Substitutions in an antibody Fv against a HicA family toxin

The target is a HicA family toxin from a type II toxin-antitoxin system. Its site combines strands bearing several arginines with neighbouring loops and helices.

Target sequence: MPYKVKVIEKVLTSLGFEKTKKKCAHARWRHPDGRGTTVPNHGCNEIGTGLFRKILKDIYITEDDFHNLI

Starting Fv: VH: EVQLVQSGAEVKKPGASVKVSCKASGYTFTAYAIHWVRQAPGQGLEWIGGILPLSDATFYRRKFQGRVTMTADTSTSTVYMELSSLRSEDTAVYYCARSGGTEGGFLYWGQGTLVTVSS VL: DVQVTQSPSSLSASVGDRVTITCRSSESAIDSDGYNALSWYLHKPGKAPQLLIYEASNRLSGVPDRFSGSGSGTDFTLTISSLQPEDFATYYCQQDINMLSTFGQGTKVEIK

The two are predicted to dock like this:
């Protein structure tokens, strides 16, 4: 299922992550506790399930946790 | 304001278990890890592990794996650290700690819980 | 496990002295974002540790400017430019990478 980048960014913000560095097609998001992930920087673009699951793995939350935050 | 309030001192015999609580307030509990650090008499600070309360993901120092269990109760904003098979060298003050909101490192600390293991 | 070693283990100094403490990590403290995940703490008996410096060189708000941190990668330094009576304490560095944390063994700063 495709996931909108803006929804992912809103969840990251609510969990205390901040966008730190912006490069070409992606942005880095970092938490002060050392967690971090990379999210595509394509505005309202969608990402595939594989990248979505990698983002959740990087930040140590489940798919159910994510859906409960939206 | 961020506060971490720990349970009171414990006296235990070797072989027993101890469970120390850390009640958090003043922030979104599920957004930050809680870490546990101890200091035995005459020794330095020793990191034990941490927990992410939202997913219950845990991270333990290898030395403590198999003896430590960390849990979180989001309904009470409380983290627990249980240490089993206690030995006299587990006598220490145990602290819970959290990072800052923008500052790395452990900015917020509980008041400490003395655990004494004696026969 | 990452190993973090401080030097010296203890030192004696007088009020007004410049104090330098070093911290060496067995693995680089640079995280995937290019930040040095290295912090410095002050610890006094009976109290919780106090964060002084985070990300190697960032002084926490409210920490006096006589405290400064420097270094990158595996080698770090805490400097106290003019030691004050309240600075006699034990100091710790800490590396925190991939949710795993390691403290140095500590440096006790004692009055001469």
């Amino acid at each position: 299922m495709p996931y909108k980048v803006k929804v992912i960014e809103k969840v990251l913000t609510s969990l205390g992550f901040e966008k730190t560095k912006k490069k070409c097609a992606h942005a880095r998001w970092r938490h002060p506790d050392g967690r971090g992930t990379t999210v595509p920087n394509h505005g309202c673009n969608e990402i595939g399930t594989g990248l979505f699951r990698k983002i959740l793995k990087d930040i140590y939350i489940t798919e159910d946790d994510f859906h409960n935050l939206i | 304001e961020v506060q971490l309030v720990q349970s009171g001192a414990e006296v235990k015999k070797p072989g027993a278990s101890v469970k120390v609580s850390c009640k958090a307030s003043g922030y979104t509990f599920t957004a930050y890890a809680i870490h546990w650090v101890r200091q035995a008499p005459g020794q330095g600070l020793e990191w034990i592990g941490g927990i992410l309360p939202l997913s219950d993901a845990t991270f333990y120092r290898r030395k403590f794996q198999g003896r430590v269990t960390m849990t979180a109760d989001t309904s009470t904003s409380t983290v627990y650290m249980e240490l089993s098979s206690l030995r006299s060298e587990d006598t220490a003050v145990y602290y819970c700690a959290r990072s800052g909101g923008t500052e790395g490192g452990f900015l917020y600390w509980g008041q400490g819980t003395l655990v004494t293991v004696s026969s | 496990d990452v190993q973090v070693t401080q030097s010296p283990s203890s030192l004696s100094a007088s009020v007004g002295d410049r104090v330098t403490i070093t911290c060496r990590s067995s693995e680089s403290a640079i995280d995937s974002d290019g930040y040095n995940a290295l912090s410095w703490y002050l610890h006094k008996p009976g109290k919780a540790p106090q964060l002084l410096i985070y990300e190697a060189s960032n002084r926490l708000s409210g920490v006096p400017d006589r405290f400064s941190g420097s270094g990158s990668g595996t080698d770090f330094t805490l400097t106290i430019s003019s030691l004050q009576p309240e600075d006699f304490a034990t100091y710790y560095c800490q590396q925190d990478i991939n949710m795993l944390s390691t403290f140095g063994q500590g440096t006790k700063v004692e009055i001469k």

All structures and effects on binding described here are computed rather than measured. Antibody residues are labelled heavy or light, and numbering is sequential along each chain rather than by an antibody scheme.

At the start, heavy CDR1 meets target Leu15 and His31, heavy CDR2 surrounds target Tyr60, and acidic light-chain residues face target Arg28 and Arg30. Each mutant is built from and compared with the best design so far, called the current lead.

Heavy A31Y is predicted to make the antibody a weaker binder. Heavy Ala31 rests against target Leu15 while its backbone hydrogen-bonds to target His31 and Arg35. The mutant has no reliable modelled pose, but a tyrosine ring may be too bulky for so close an approach.

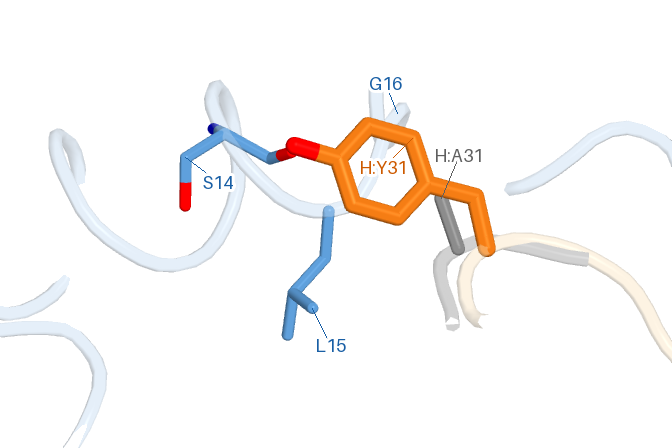
Heavy A31Y near target Ser14, Leu15 and Gly16, with the old side chain gray, the new one orange and target residues blue. Only one of the repeated predictions is pictured each time, with dashes for its possible hydrogen bonds; the text goes by what most predictions agree on, which may be fewer bonds.

Here is what heavy S55T does in the model: it lowers affinity. Heavy Ser55, in CDR2, hydrogen-bonds to the backbone of target Tyr60. Threonine keeps a hydroxyl, yet its extra methyl may disturb that geometry, although the mutant's placement is too uncertain to tell.

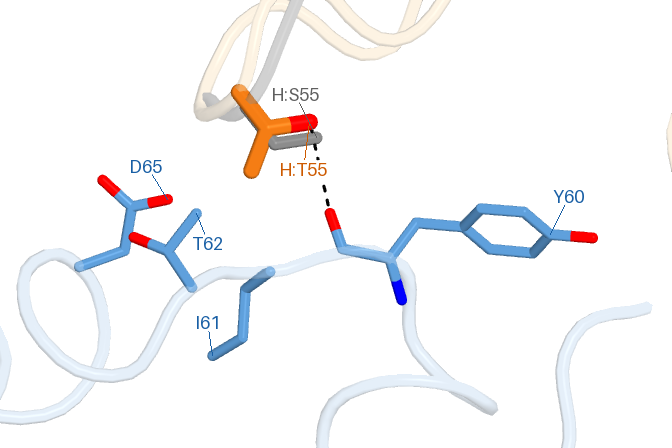
Heavy S55T beside target Tyr60, Ile61, Thr62 and Asp65.

In mutant heavy S55W, predicted binding is diminished. Tryptophan replaces the hydroxyl that reaches the target backbone with a large indole. No dependable pose emerges, so the lost bond and crowding remain only plausible causes.

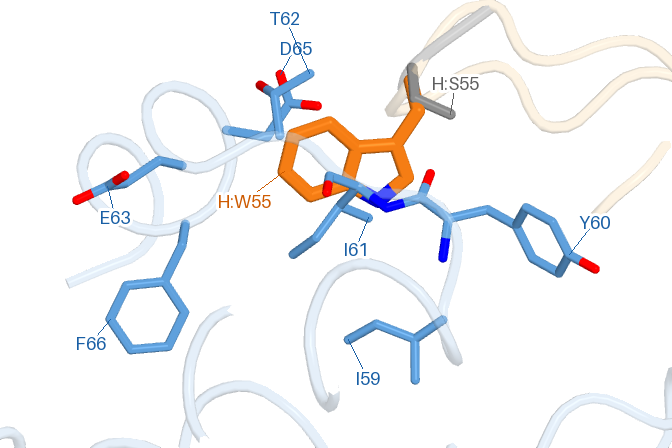
Heavy S55W laid onto the earlier design's pose, near target Tyr60, Ile61 and Asp65.

Heavy L52W is expected to leave the antibody less potent at binding. Heavy Leu52, also in CDR2, lies against target Arg35 and Tyr60. Tryptophan is hydrophobic too but may not fit the same space; its own contacts cannot be assigned with confidence.

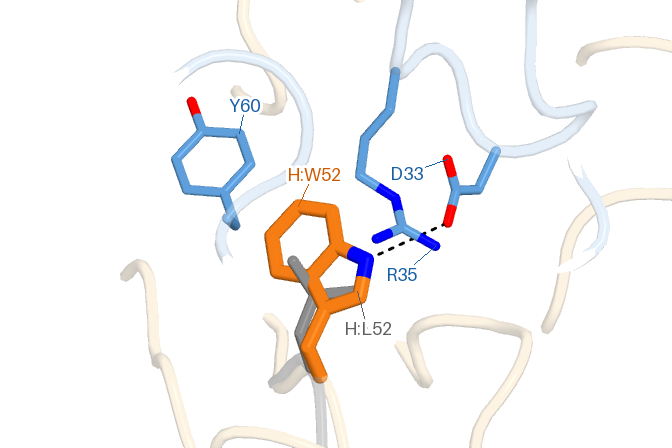
Heavy L52W with target Asp33, Arg35 and Tyr60.

Light D31Q raises predicted affinity and becomes the current lead. In light CDR1, the salt bridge from Asp31 to target Arg30 gives way to a hydrogen bond from neutral glutamine. Heavy Ser99 gains contact with target Pro32, and light Tyr35 with target Gly34. Meanwhile, light Ser32 loses its bond to target Arg28, and target Arg30 loses packing from light Asp33 and a salt bridge from light Glu55. The antibody may settle closer to the target's Pro32 loop, but this mixed exchange does not clearly explain the gain.

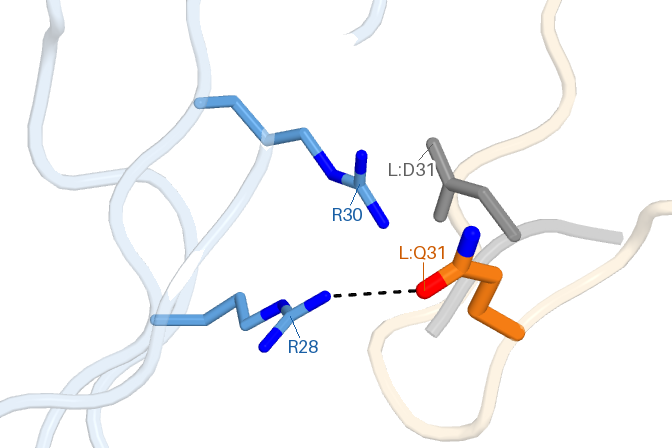
Light D31Q near target Arg28 and Arg30, with the old binder laid onto the new pose.

With heavy A33R and heavy S99N together, predicted binding is greatly enhanced, and both are carried forward. In CDR1, heavy Ala33 only grazes target Asp33, whereas arginine packs against it and forms hydrogen bonds involving the backbone of each residue. In CDR3, heavy Asn99 keeps serine's contact with target Pro32, adds a hydrogen bond to its backbone and reaches target Asp33. Elsewhere, heavy Leu54 picks up target Leu15, and light Met99 leaves target Asp33. Longer polar side chains seem to suit the loop's exposed backbone, though neither substitution can be credited alone.

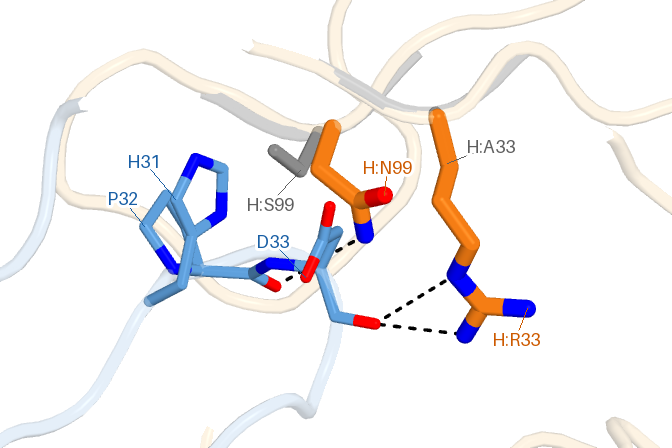
Heavy A33R and S99N with target His31, Pro32 and Asp33.

Light Y35H is predicted to render the antibody a weaker binder than the current lead. Like tyrosine, histidine at this CDR1 position lies against target Arg30, and it adds a hydrogen bond. Light Ser32 and Glu55 regain their bonds to the target arginines, but light Asp33 loses its packing and salt bridge with target Arg28. That loss may outweigh the additions.

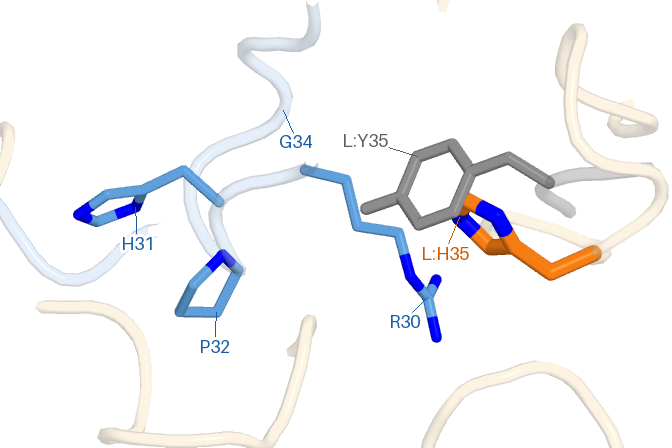
Light Y35H beside target Arg30, His31, Pro32 and Gly34.

Heavy L52D sharply lowers computed affinity. Leucine offers a nonpolar surface to target Arg35 and Tyr60. Aspartate might seem a natural partner for the arginine, but it probably sacrifices packing and partly buries a charge. There is no trustworthy pose to confirm this.

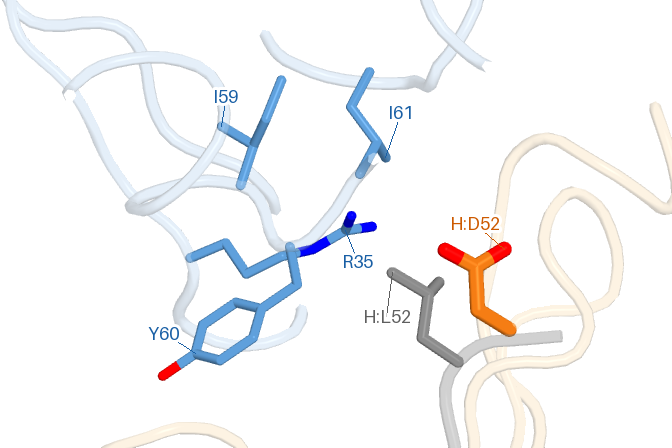
Heavy L52D near target Arg35, Ile59, Tyr60 and Ile61.

In the mutant combining heavy N99G and heavy G104R, predicted binding is greatly diminished. Glycine removes the side chain that engages target Pro32 and Asp33, while arginine adds bulk and charge where heavy Gly104 just brushes target Pro32. Either could unsettle CDR3, and the complex is too uncertain to separate their effects.

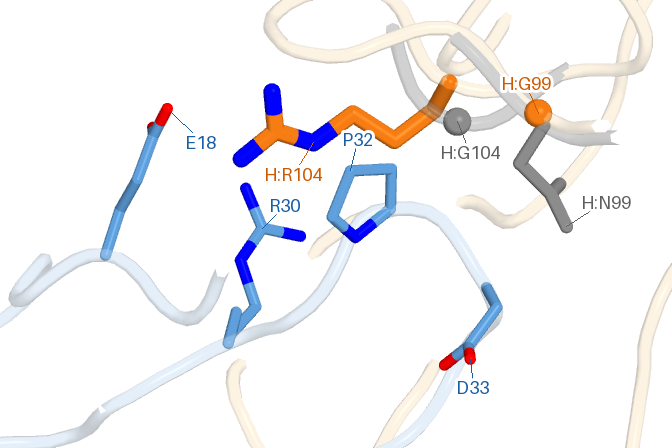
Heavy N99G and G104R with target Glu18, Arg30, Pro32 and Asp33.

Heavy Y32V is expected to leave the antibody about equally potent at binding, so the current lead stands. Valine maintains this CDR1 position's contact with target His31, although heavy Leu54 slips off target Leu15. An aromatic ring appears dispensable for packing here.

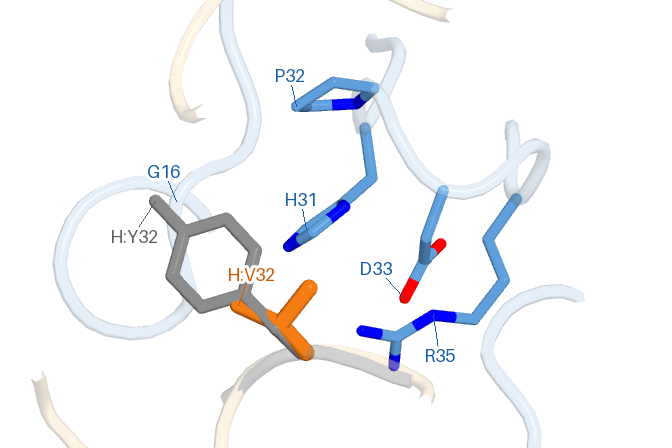
Heavy Y32V near target His31, Pro32 and Asp33.

Here is what heavy S55L does: it lowers predicted affinity by a wide margin. Leucine lies against target Tyr60 and Ile61 but cannot make serine's hydrogen bond, and heavy Leu54 loses target Leu15. Taken with threonine and tryptophan, this suggests that the position needs a hydroxyl on a small, unbranched side chain.

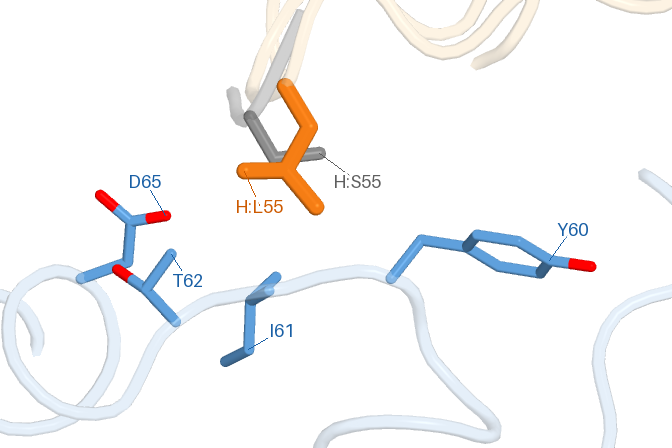
Heavy S55L beside target Tyr60, Ile61, Thr62 and Asp65.

In mutant heavy G101T, modelled binding is enhanced, and the substitution joins the current lead. Glycine at this CDR3 position skims target Gly16 and Pro32, and threonine only skims the latter. Heavy Tyr32, however, now packs against target Pro32. The benefit may be indirect, with the branched threonine steadying a flexible loop.

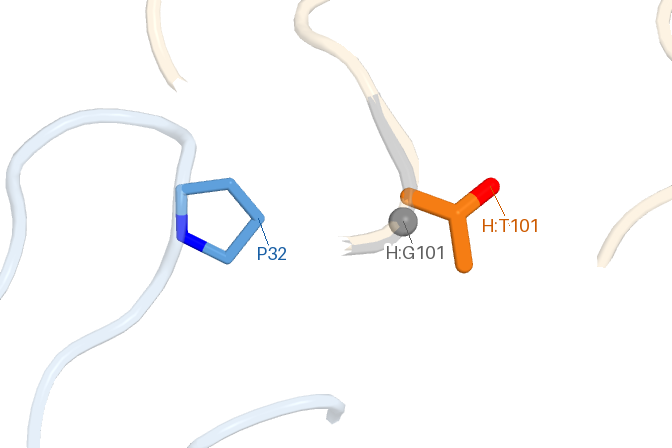
Heavy G101T near target Pro32.

Light S32E is predicted to leave binding strength about the same and is not kept. Neither serine nor glutamate holds a persistent target contact from this CDR1 position. Simply placing a negative charge near target Arg28 seems to achieve little.

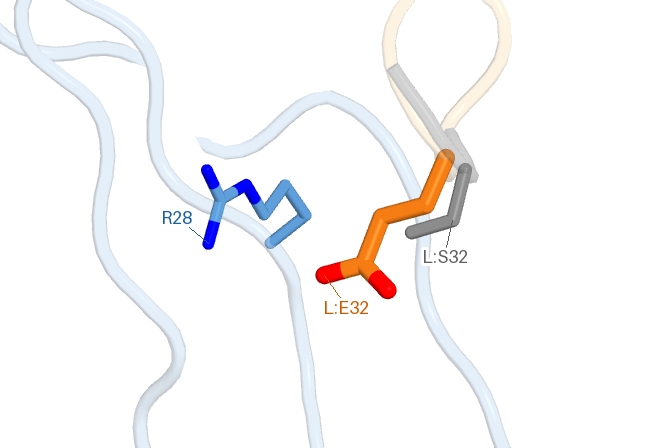
Light S32E near target Arg28.

Heavy Y32N with light Y35E lowers computed affinity. Heavy Asn32 only brushes target His31 and Asp33, where tyrosine packs against target His31 and Pro32. Light Glu35 gives up tyrosine's contact with target Arg30 despite its complementary charge. Light Asp33 also lets go of target Arg28, and heavy Leu54 of target Leu15. New light-chain contacts with target Thr20, Arg28 and Gly34 apparently do not compensate. Lost packing is a likely cause, but its division between the substitutions is unknown.

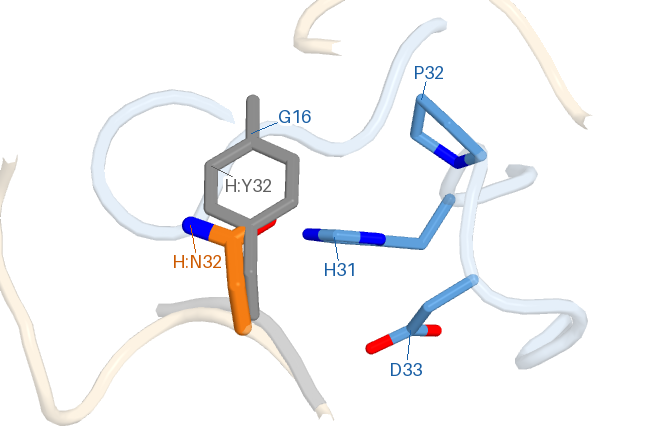
Heavy Y32N with target Gly16, His31, Pro32 and Asp33.

In mutant light Q31D, predicted binding is roughly preserved, and the current lead keeps glutamine. By now light Gln31 makes only glancing contact with target Arg30. Aspartate restores the salt bridge, along with the starting contacts of light Ser32, Asp33 and Glu55, while heavy Tyr32 loses target Pro32. Glutamine's earlier advantage therefore seems to depend on the surrounding sequence.

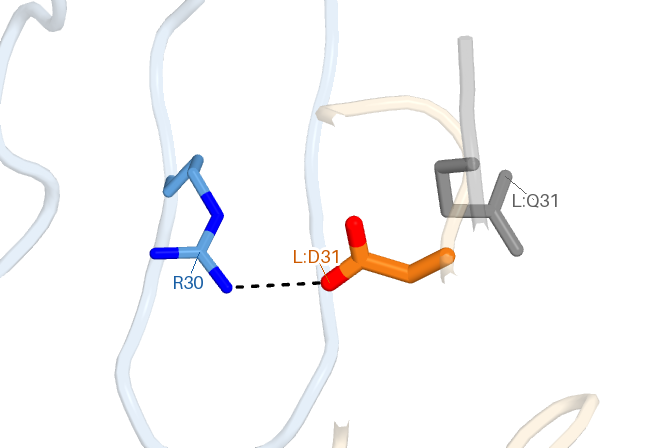
Light Q31D beside target Arg30.

The best design overall carries light D31Q with heavy A33R, S99N and G101T. It is predicted to bind far better than the start, and its interface is modelled with moderate confidence.

Final Fv: VH: EVQLVQSGAEVKKPGASVKVSCKASGYTFTAYRIHWVRQAPGQGLEWIGGILPLSDATFYRRKFQGRVTMTADTSTSTVYMELSSLRSEDTAVYYCARNGTTEGGFLYWGQGTLVTVSS VL: DVQVTQSPSSLSASVGDRVTITCRSSESAIQSDGYNALSWYLHKPGKAPQLLIYEASNRLSGVPDRFSGSGSGTDFTLTISSLQPEDFATYYCQQDINMLSTFGQGTKVEIK

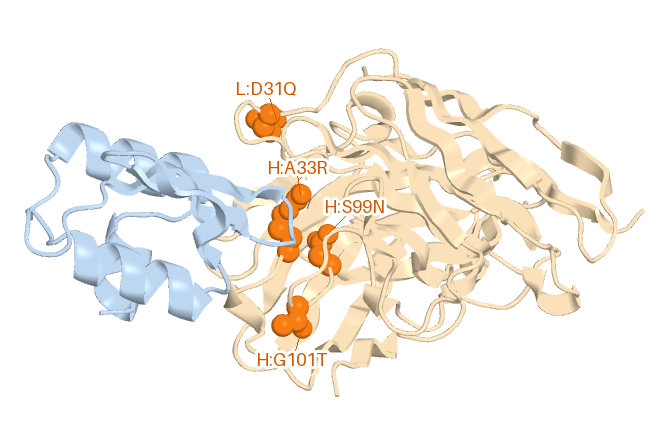
The final complex, with the target pale blue, the antibody pale orange and side chains that differ from the start as orange spheres.

The predictions favor a binder that engages the target's Pro32 and Asp33 loop with hydrogen-bonding side chains, as heavy Arg33 and Asn99 do together. Around that pair they favor threonine over glycine at heavy 101, a packing residue such as tyrosine or valine at heavy 32, and small alanine at heavy 31. At target Tyr60, they favor a medium-sized hydrophobic residue at heavy 52 and serine at heavy 55, with heavy Phe59 and light Met99 adding packing. Target Arg28 and Arg30 are served by acidic light Asp33 and aromatic light Tyr35, while extra negative charge at light 31 or 32 brings no predicted gain. The changes to avoid are bulk at heavy 31, 52 or 55, an acid at heavy 52, and trading the hydrogen bond of heavy Ser55 for more nonpolar contact.